Substitutions in a minibinder against a Microbacteriaceae isochorismatase-like domain-containing protein

Target sequence: MIDIDAVAALLVVDLQTLTLANARVVPAADLLQRTNELAEAFRARGLPVVIGTSTGTPAGRNAYGAGGRQWPAEALAAPPELSLADDDVRVSRSALSLFAGTDLETMLRANHVTQVVLVGLATSFGVESTARAAYDLGFNVVVVVDAVSDMRAETHENALANVFPVIGAVATTGEVLEALPPLR

Starting binder sequence: MIIKIDEENKEERLESLKELLEELKEDEDAELDPEELETLLKVVKKDLKDDEIYDLAVKIVVILYKRDKKSGDDEALDIAYEIMSILGMPI

Here is the predicted structure of the unmutated complex.
């Protein structure tokens, strides 16, 4: 059985109009449905749900050109199929990791969070970067295998097989839901 | 719409991309045949370091994804994937 800490947070990485084009391995509809199911379960238990948004890239250049990109406004919108709540924590950044240049670590510590549960896009980019950063910061990490996706099967499968197990755990949506305490 | 490639200057390629974007925004049924797709990808590849071309290509990706979602048009989604790959987007 997967271990879920008493105070875990769900981190929803970059489920937005632009990034949903990356949902080629796990289709967007499945990704959104499973994310909604997890988010409702966390909210029902008073556990934090963090909605992350990518607004662009860091300043550094890469092999394809200049950094410092800012996505157009129409790229930032969460799809209507993503169920959002007023009490959700919102994090925006021009970086891969949800931790980079944000107040996320401070908010998680203030709420006594010891574990992060990751869903979203893309498995080998924002999800992997966030997982690695969380591990470096001392959080227990779970990546939800059927609620992350990527443009390329090869990079997706490599992260799940070779990266996430050595910095945390990999579990299905059903396994995470089963490990949460019952509602009473 | 036919996107001109190998035009004498970048300004004509940029204008062609702007026209394509506007056509896609105004006509939900607009399609790119294989020749138009090949031309679009060549324009994006040729000028991908130009910030304005890059931003237009991102806007085109967003529209193509929305079109696929609305109509189930797998071809539009495949085009969007190819553009994103060419742009090397780290997301």
């Amino acid at each position: 059985m997967i271990d879920i800490d008493a105070v875990a947070a769900l981190l929803v990485v970059d489920l937005q109009t632009l990034t949903l084009a990356n949902a080629r391995v796990v289709p967007a509809a499945d990704l959104l449905q499973r994310t909604n199911e997890l988010a409702e379960a966390f909210r029902a238990r008073g556990l934090p749900v963090v909605i992350g948004t990518s607004t662009g890239t860091p300043a550094g250049r890469n092999a394809y050109g200049a950094g410092g990109r800012q996505w157009p406004a129409e790229a930032l919108a969460a799809p209507p199929e993503l169920s959002l709540a007023d009490d959700d924590v919102r994090v925006s950044r021009s970086a891969l990791s949800l931790f980079a240049g944000t107040d996320l670590e401070t908010m998680l510590r203030a709420n006594h969070v010891t574990q992060v549960v990751l869903v979203g896009l893309a498995t080998s980019f924002g999800v992997e970067s966030t997982a690695r950063a969380a591990y470096d910061l001392g959080f227990n990490v779970v990546v939800v295998v059927d609620a992350v996706s990527d443009m390329r099967a090869e990079t997706h499968e490599n992260a799940l097989a070779n990266v996430f197990p050595v910095i945390g755990a990999v579990a299905t949506t059903g396994e995470v839901l089963e490990a949460l305490p019952p509602l009473r | 719409m036919i996107i001109k490639i190998d035009e004498e200057n970048k300004e004509e390629r940029l204008e062609s991309l702007k026209e394509l974007l506007e056509e896609l925004k105004e006509d939900e049924d607009a399609e790119l045949d294989p020749e138009e797709l090949e031309t679009l990808l060549k324009v994006v590849k040729k000028d991908l370091k130009d910030d304005e071309i890059y931003d237009l290509a991102v806007k085109i990706v967003v529209i193509l994804y929305k079109r696929d979602k609305k109509s189930g048009d797998d071809e539009a989604l495949d085009i969007a994937y190819e553009i994103m790959s060419i742009l090397g987007m780290p997301i």

All structures and binding effects here are computed predictions, not measurements.

1. Problem: Could K49D+S85I weaken the interaction with the target? Solution: Unlikely; predicted binding stays similar. Binder position 85 trades a hydrogen bond to target R152 for nonpolar contact with target M151, perhaps an even exchange, while position 49 stays peripheral. The starting design remains the incumbent, the best so far and the parent of the next mutant.

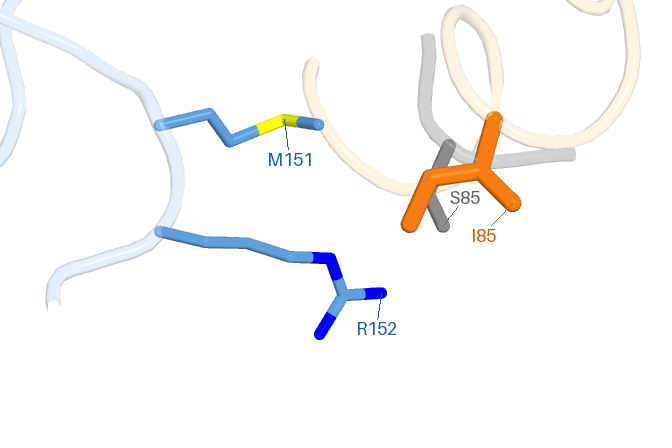
S85I is shown with target M151 and R152, the old side chain gray, the new one orange and the target's residues blue. These views use one predicted model apiece and draw its polar contacts as dashes; the text follows the consensus of the predictions, so the two can differ.

2. Problem: Does L87F+G88V+P90R damage binding? Solution: It does; predicted binding suffers severely. The mutant replaces the proline that rests on target T57 and F125 and enlarges two residues near target Y64. It cannot be placed reliably, so its contacts are unknown.

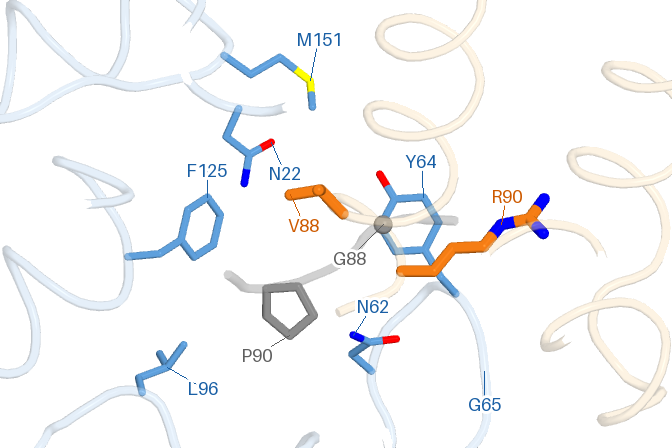
P90R and G88V are overlaid on the earlier pose near target Y64 and F125.

3. Problem: How does Y54N+L87M affect the bound state? Solution: The modelled complex is destabilised. Binder Y54, in helix 3, lies against target R69 and W71, which a small asparagine probably cannot cover. With the mutant's placement uncertain, L87M may share the blame.

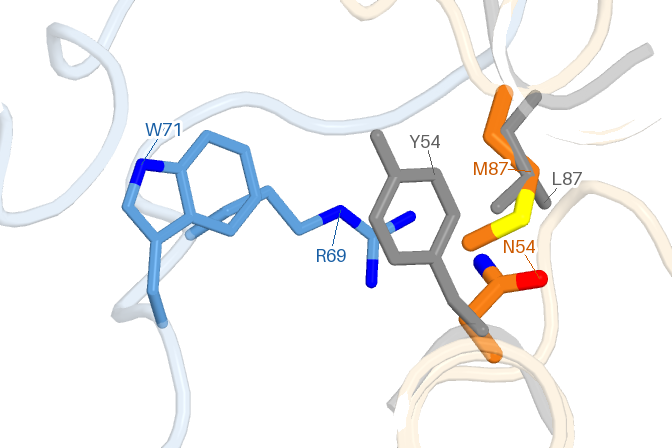
Y54N and L87M are overlaid on the earlier pose with target R69 and W71.

4. Problem: What's the likely effect of K49D+M89L+I91V? Solution: Likely a gain in binding, making this the incumbent. In the binder's tail, L89 keeps contact with target L18 and W71, while V91 moves its backbone hydrogen bond from target N22 to A122. Binder Y54 gains a hydrogen bond to target W71. No single substitution can be credited.

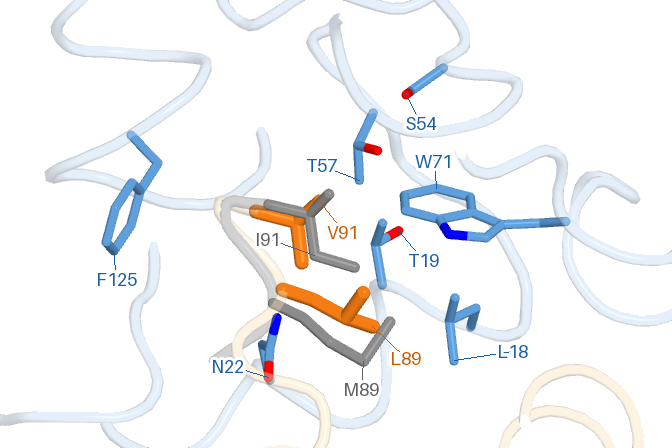
I91V and M89L are shown with target L18, T19, N22 and W71.

5. Problem: Is D55Y+D68A+G88S better, worse or a tie? Solution: Better, by prediction, and it becomes the incumbent. Binder Y55 settles against target P72, which aspartate only grazes. In helix 4, S88 meets target L18 and W71 and hydrogen-bonds to target N22. Both may help; binder A68 makes no lasting contact.

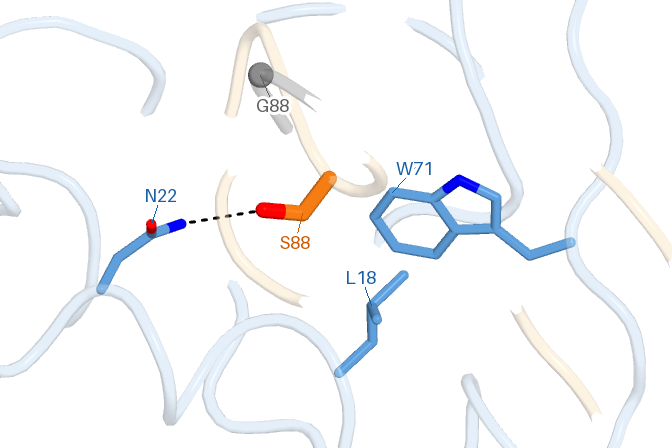
G88S is shown with target L18, N22 and W71, the old binder overlaid on the new pose.

6. Problem: Does K46Q+Y55E+Y65H bind less well than the incumbent? Solution: Yes, predicted binding falls. The tyrosine contacts with target P72 and T17 fade, and salt bridges to target E74 and E81 disappear. Lost ring packing may contribute; binder position 46 stays off the interface.

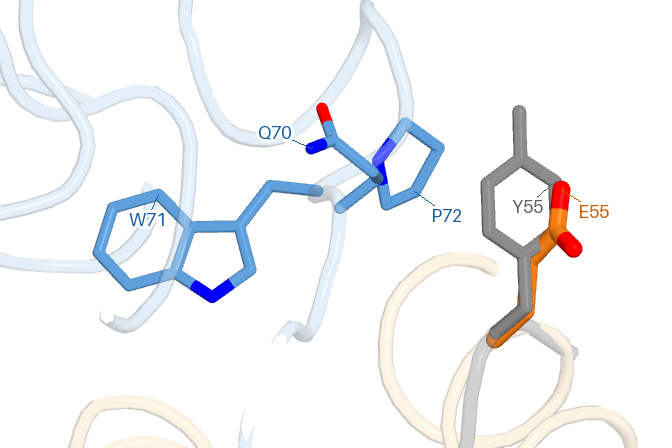
Y55E is shown with target Q70, W71 and P72.

7. Problem: Could Y81K+S85L weaken the interaction? Solution: Yes, it is predicted to. In helix 4, K81 only brushes target A21, where tyrosine sits closely. Binder L85 adds contacts with target A21 and N22, which apparently do not compensate.

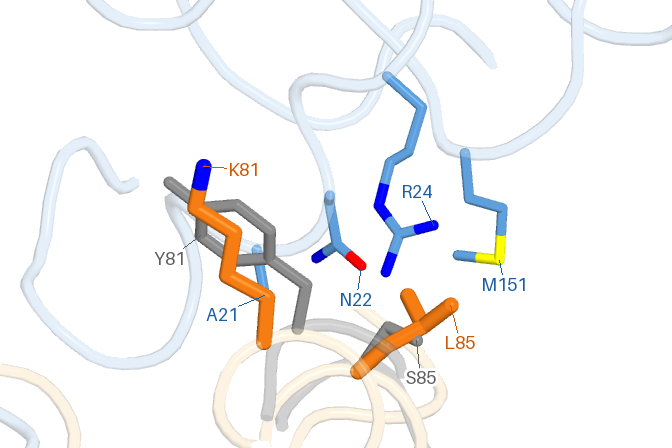
S85L and Y81K are shown with target A21, N22, R24 and M151.

8. Problem: Does Y55M+V58E+M84I+P90M damage binding? Solution: It does; computed binding drops sharply, and no dependable pose emerges. V58E puts a charge where valine meets nonpolar target L18 and P72, a plausible cost, but the other substitutions also replace interface residues.

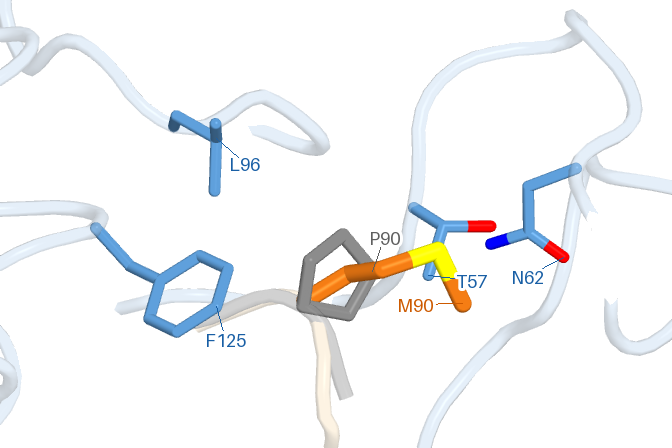
P90M is shown with target T57, L96 and F125.

9. Problem: How would you characterise the impact of D49S+P90Q on the bound state? Solution: It is predicted to be greatly destabilised. Binder Q90 keeps target F125 but exchanges target T57 for M151, and the binder shifts. Since position 49 is peripheral, losing the rigid, nonpolar proline seems the likelier cause.

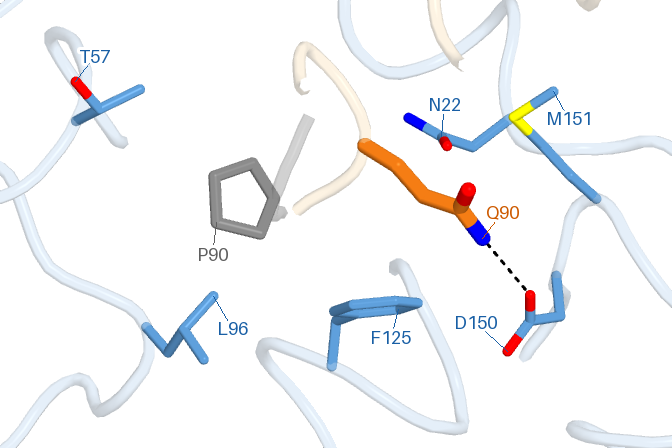
P90Q is shown with target T57, F125 and M151.

10. Problem: What's the likely effect of V58I+V62I? Solution: A predicted gain in binding, and both substitutions are kept. In helix 3, I58 reaches target W71 as well as L18 and P72, while I62 retains target T17, E74 and A75. Slightly larger nonpolar side chains probably fill this space better.

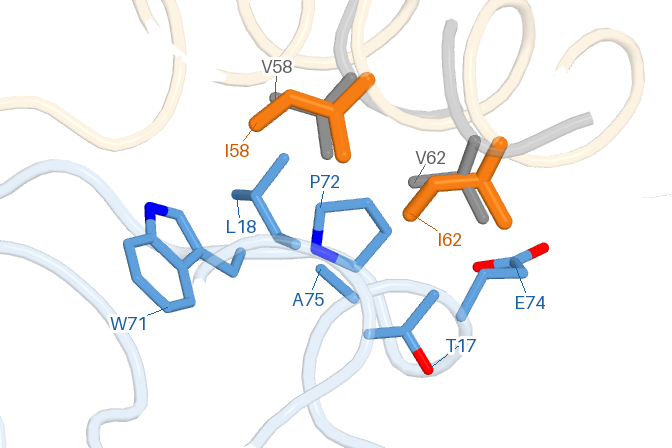
V58I and V62I are shown with target T17, L18, W71, P72 and A75.

11. Problem: Is N9S+D78E+Y81A+V91L better, worse or a tie? Solution: Better, as modelled, and it becomes the incumbent. The longer binder E78 forms a salt bridge with target R24, and L91 nestles against target T57, W71 and L96. These gains may outweigh the looser contact of binder A81 with target A21. Binder S9 stays off the interface.

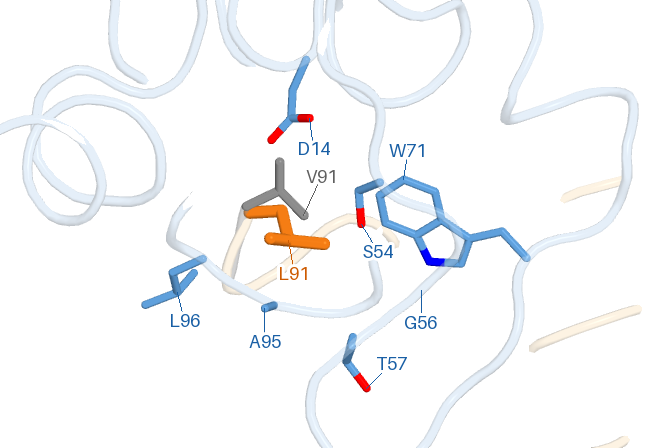
V91L is shown with target D14, T57, W71 and L96.

12. Problem: Does Y55M+I62E+S85T+P90R bind less well than the incumbent? Solution: Yes, far less well by prediction. Binder E62 loses target T17, E74 and A75, and T85 lacks serine's hydrogen bonds to target A21 and N22. Binder R90 leaves the proline's site for target Y64 as the pose shifts. Any of these could contribute.

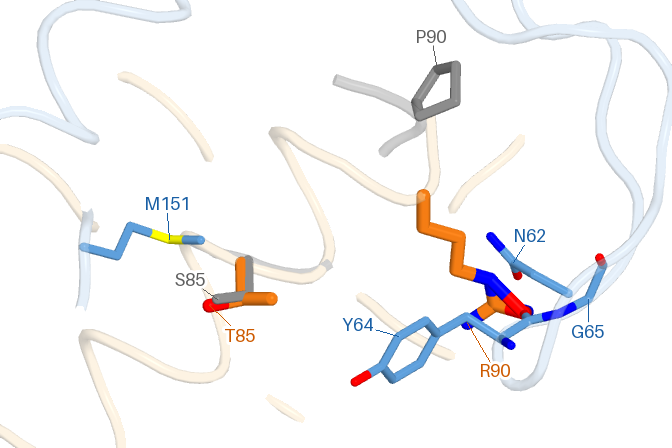
P90R and S85T are shown with target Y64 and M151, the old binder overlaid on the new pose.

13. Problem: Could E82K+L89F+P90L weaken the interaction? Solution: Yes, a large loss is expected. Binder F89 stays on target Y64, but L90 abandons target T57, L96 and F125, and the binder moves. Nonpolar character alone may not replace proline, though K82 could also be repelled by target R24.

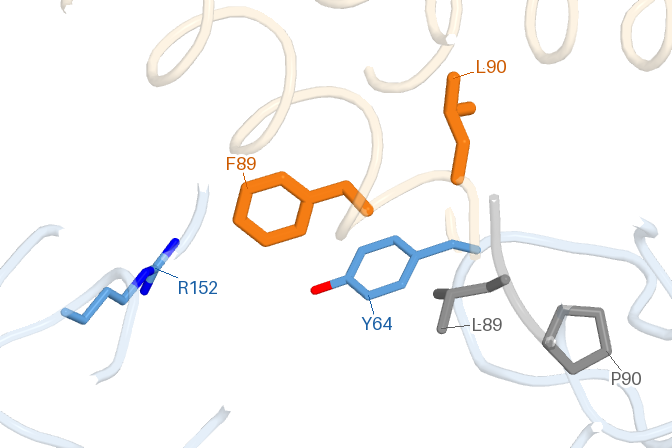
P90L and L89F are shown with target Y64 and R152, the old binder overlaid on the new pose.

14. Problem: Does M1G+E28P+L91V damage binding? Solution: It does; modelled binding suffers. Binder V91 keeps target W71 but trades T57 and L96 for D14. The other positions lack steady contacts, suggesting leucine fits better here, although effects on the binder's fold remain possible.

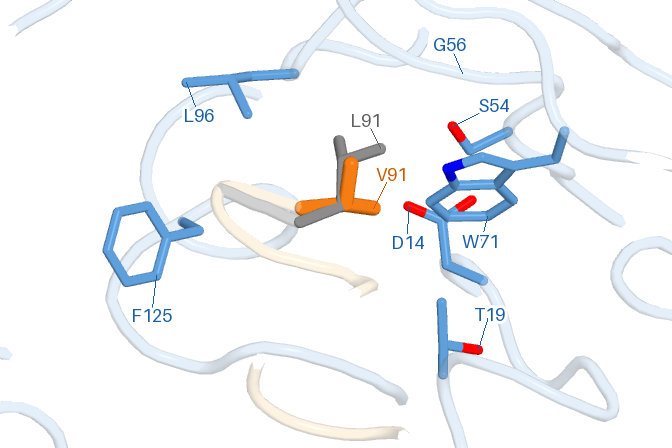
L91V is shown with target D14, W71 and L96.

15. Problem: How does L48Y+Y54M+K69S+E78Q affect the bound state? Solution: The computed complex is strongly destabilised. Binder M54 loses both packing and hydrogen bonding with target W71, and neutral Q78 forfeits the salt bridge to target R24. These are likelier causes than binder Y48, which preserves leucine's contacts.

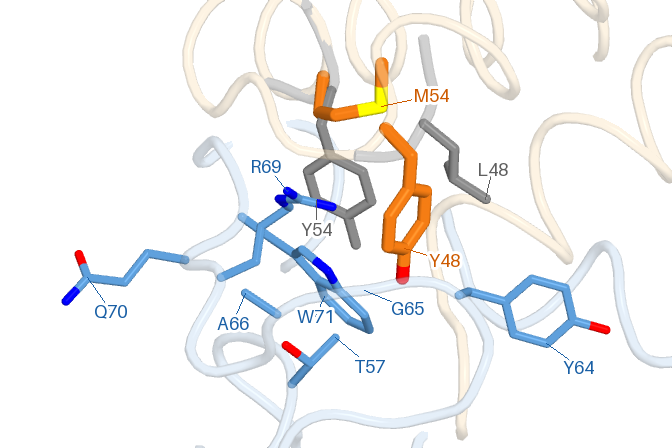
Y54M and L48Y are shown with target Y64, R69 and W71.

16. Problem: What's the likely effect of Y55L+I58A+M84R? Solution: A large predicted loss in binding, with no trustworthy placement. Binder I58 and M84 both lean on target L18, so shrinking one and charging the other may spoil a nonpolar patch. The tyrosine against target P72 goes too.

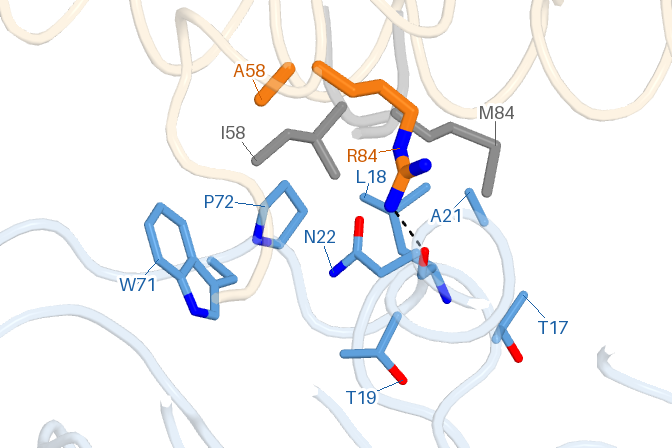
M84R and I58A are shown with target L18, A21, W71 and P72.

17. Problem: Is D49L+K59I+S88G+L91V better, worse or a tie? Solution: Far worse, by prediction. The mutant removes the hydroxyl bonded to target N22, replaces the lysine beside target P72 and E74, and shortens the leucine reaching target L96. Its pose is too uncertain to apportion blame.

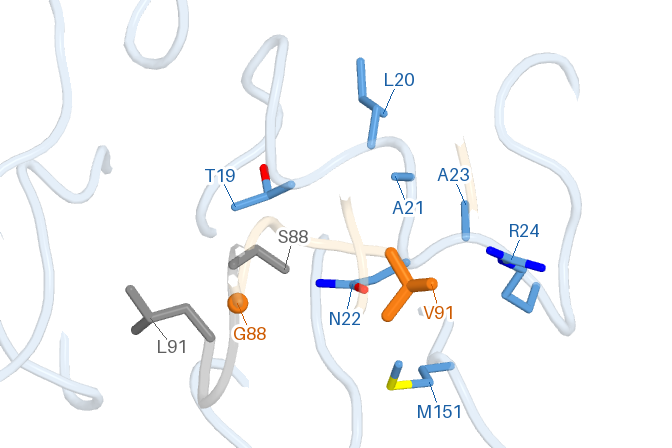
L91V and S88G are overlaid on the earlier pose with target T19, A21 and N22.

The best design is mutant 11, predicted to bind far better than the start: MIIKIDEESKEERLESLKELLEELKEDEDAELDPEELETLLKVVKKDLDDDEIYYLAIKIVIILYKRAKKSGDDEALEIAAEIMSILSLPL

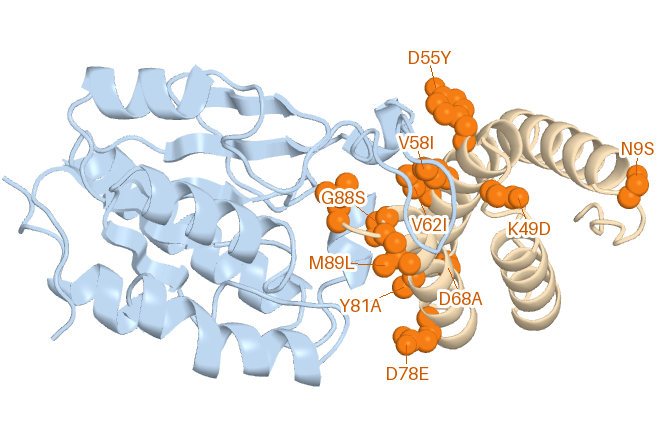
The final complex shows the target in pale blue and the binder in pale orange, with side chains that differ from the start as orange spheres.

The predictions favor close, largely nonpolar cover of target L18, W71 and P72. Binder helix 3 supplies it with tyrosines at 54 and 55 and isoleucine at 58, helped by M84 in helix 4, while I62 extends the packing to target T17 and A75. In the tail, they favor P90 and L91 against the target surface formed by T57, W71, L96 and F125.

Polar contacts complete the favored interface: serines at binder 85 and 88 hydrogen-bond to target N22, and acidic binder D51 and E78 pair with target R69 and R24, respectively.

Above all, the predictions argue against replacing binder P90, since every mutant lacking it fares far worse. They also discourage charges at binder 58, 62 and 84, losing the rings at 54 and 55, and trimming the side chains at 58, 88 and 91 of the final design. Because the substitutions come in groups, each preference remains an inference.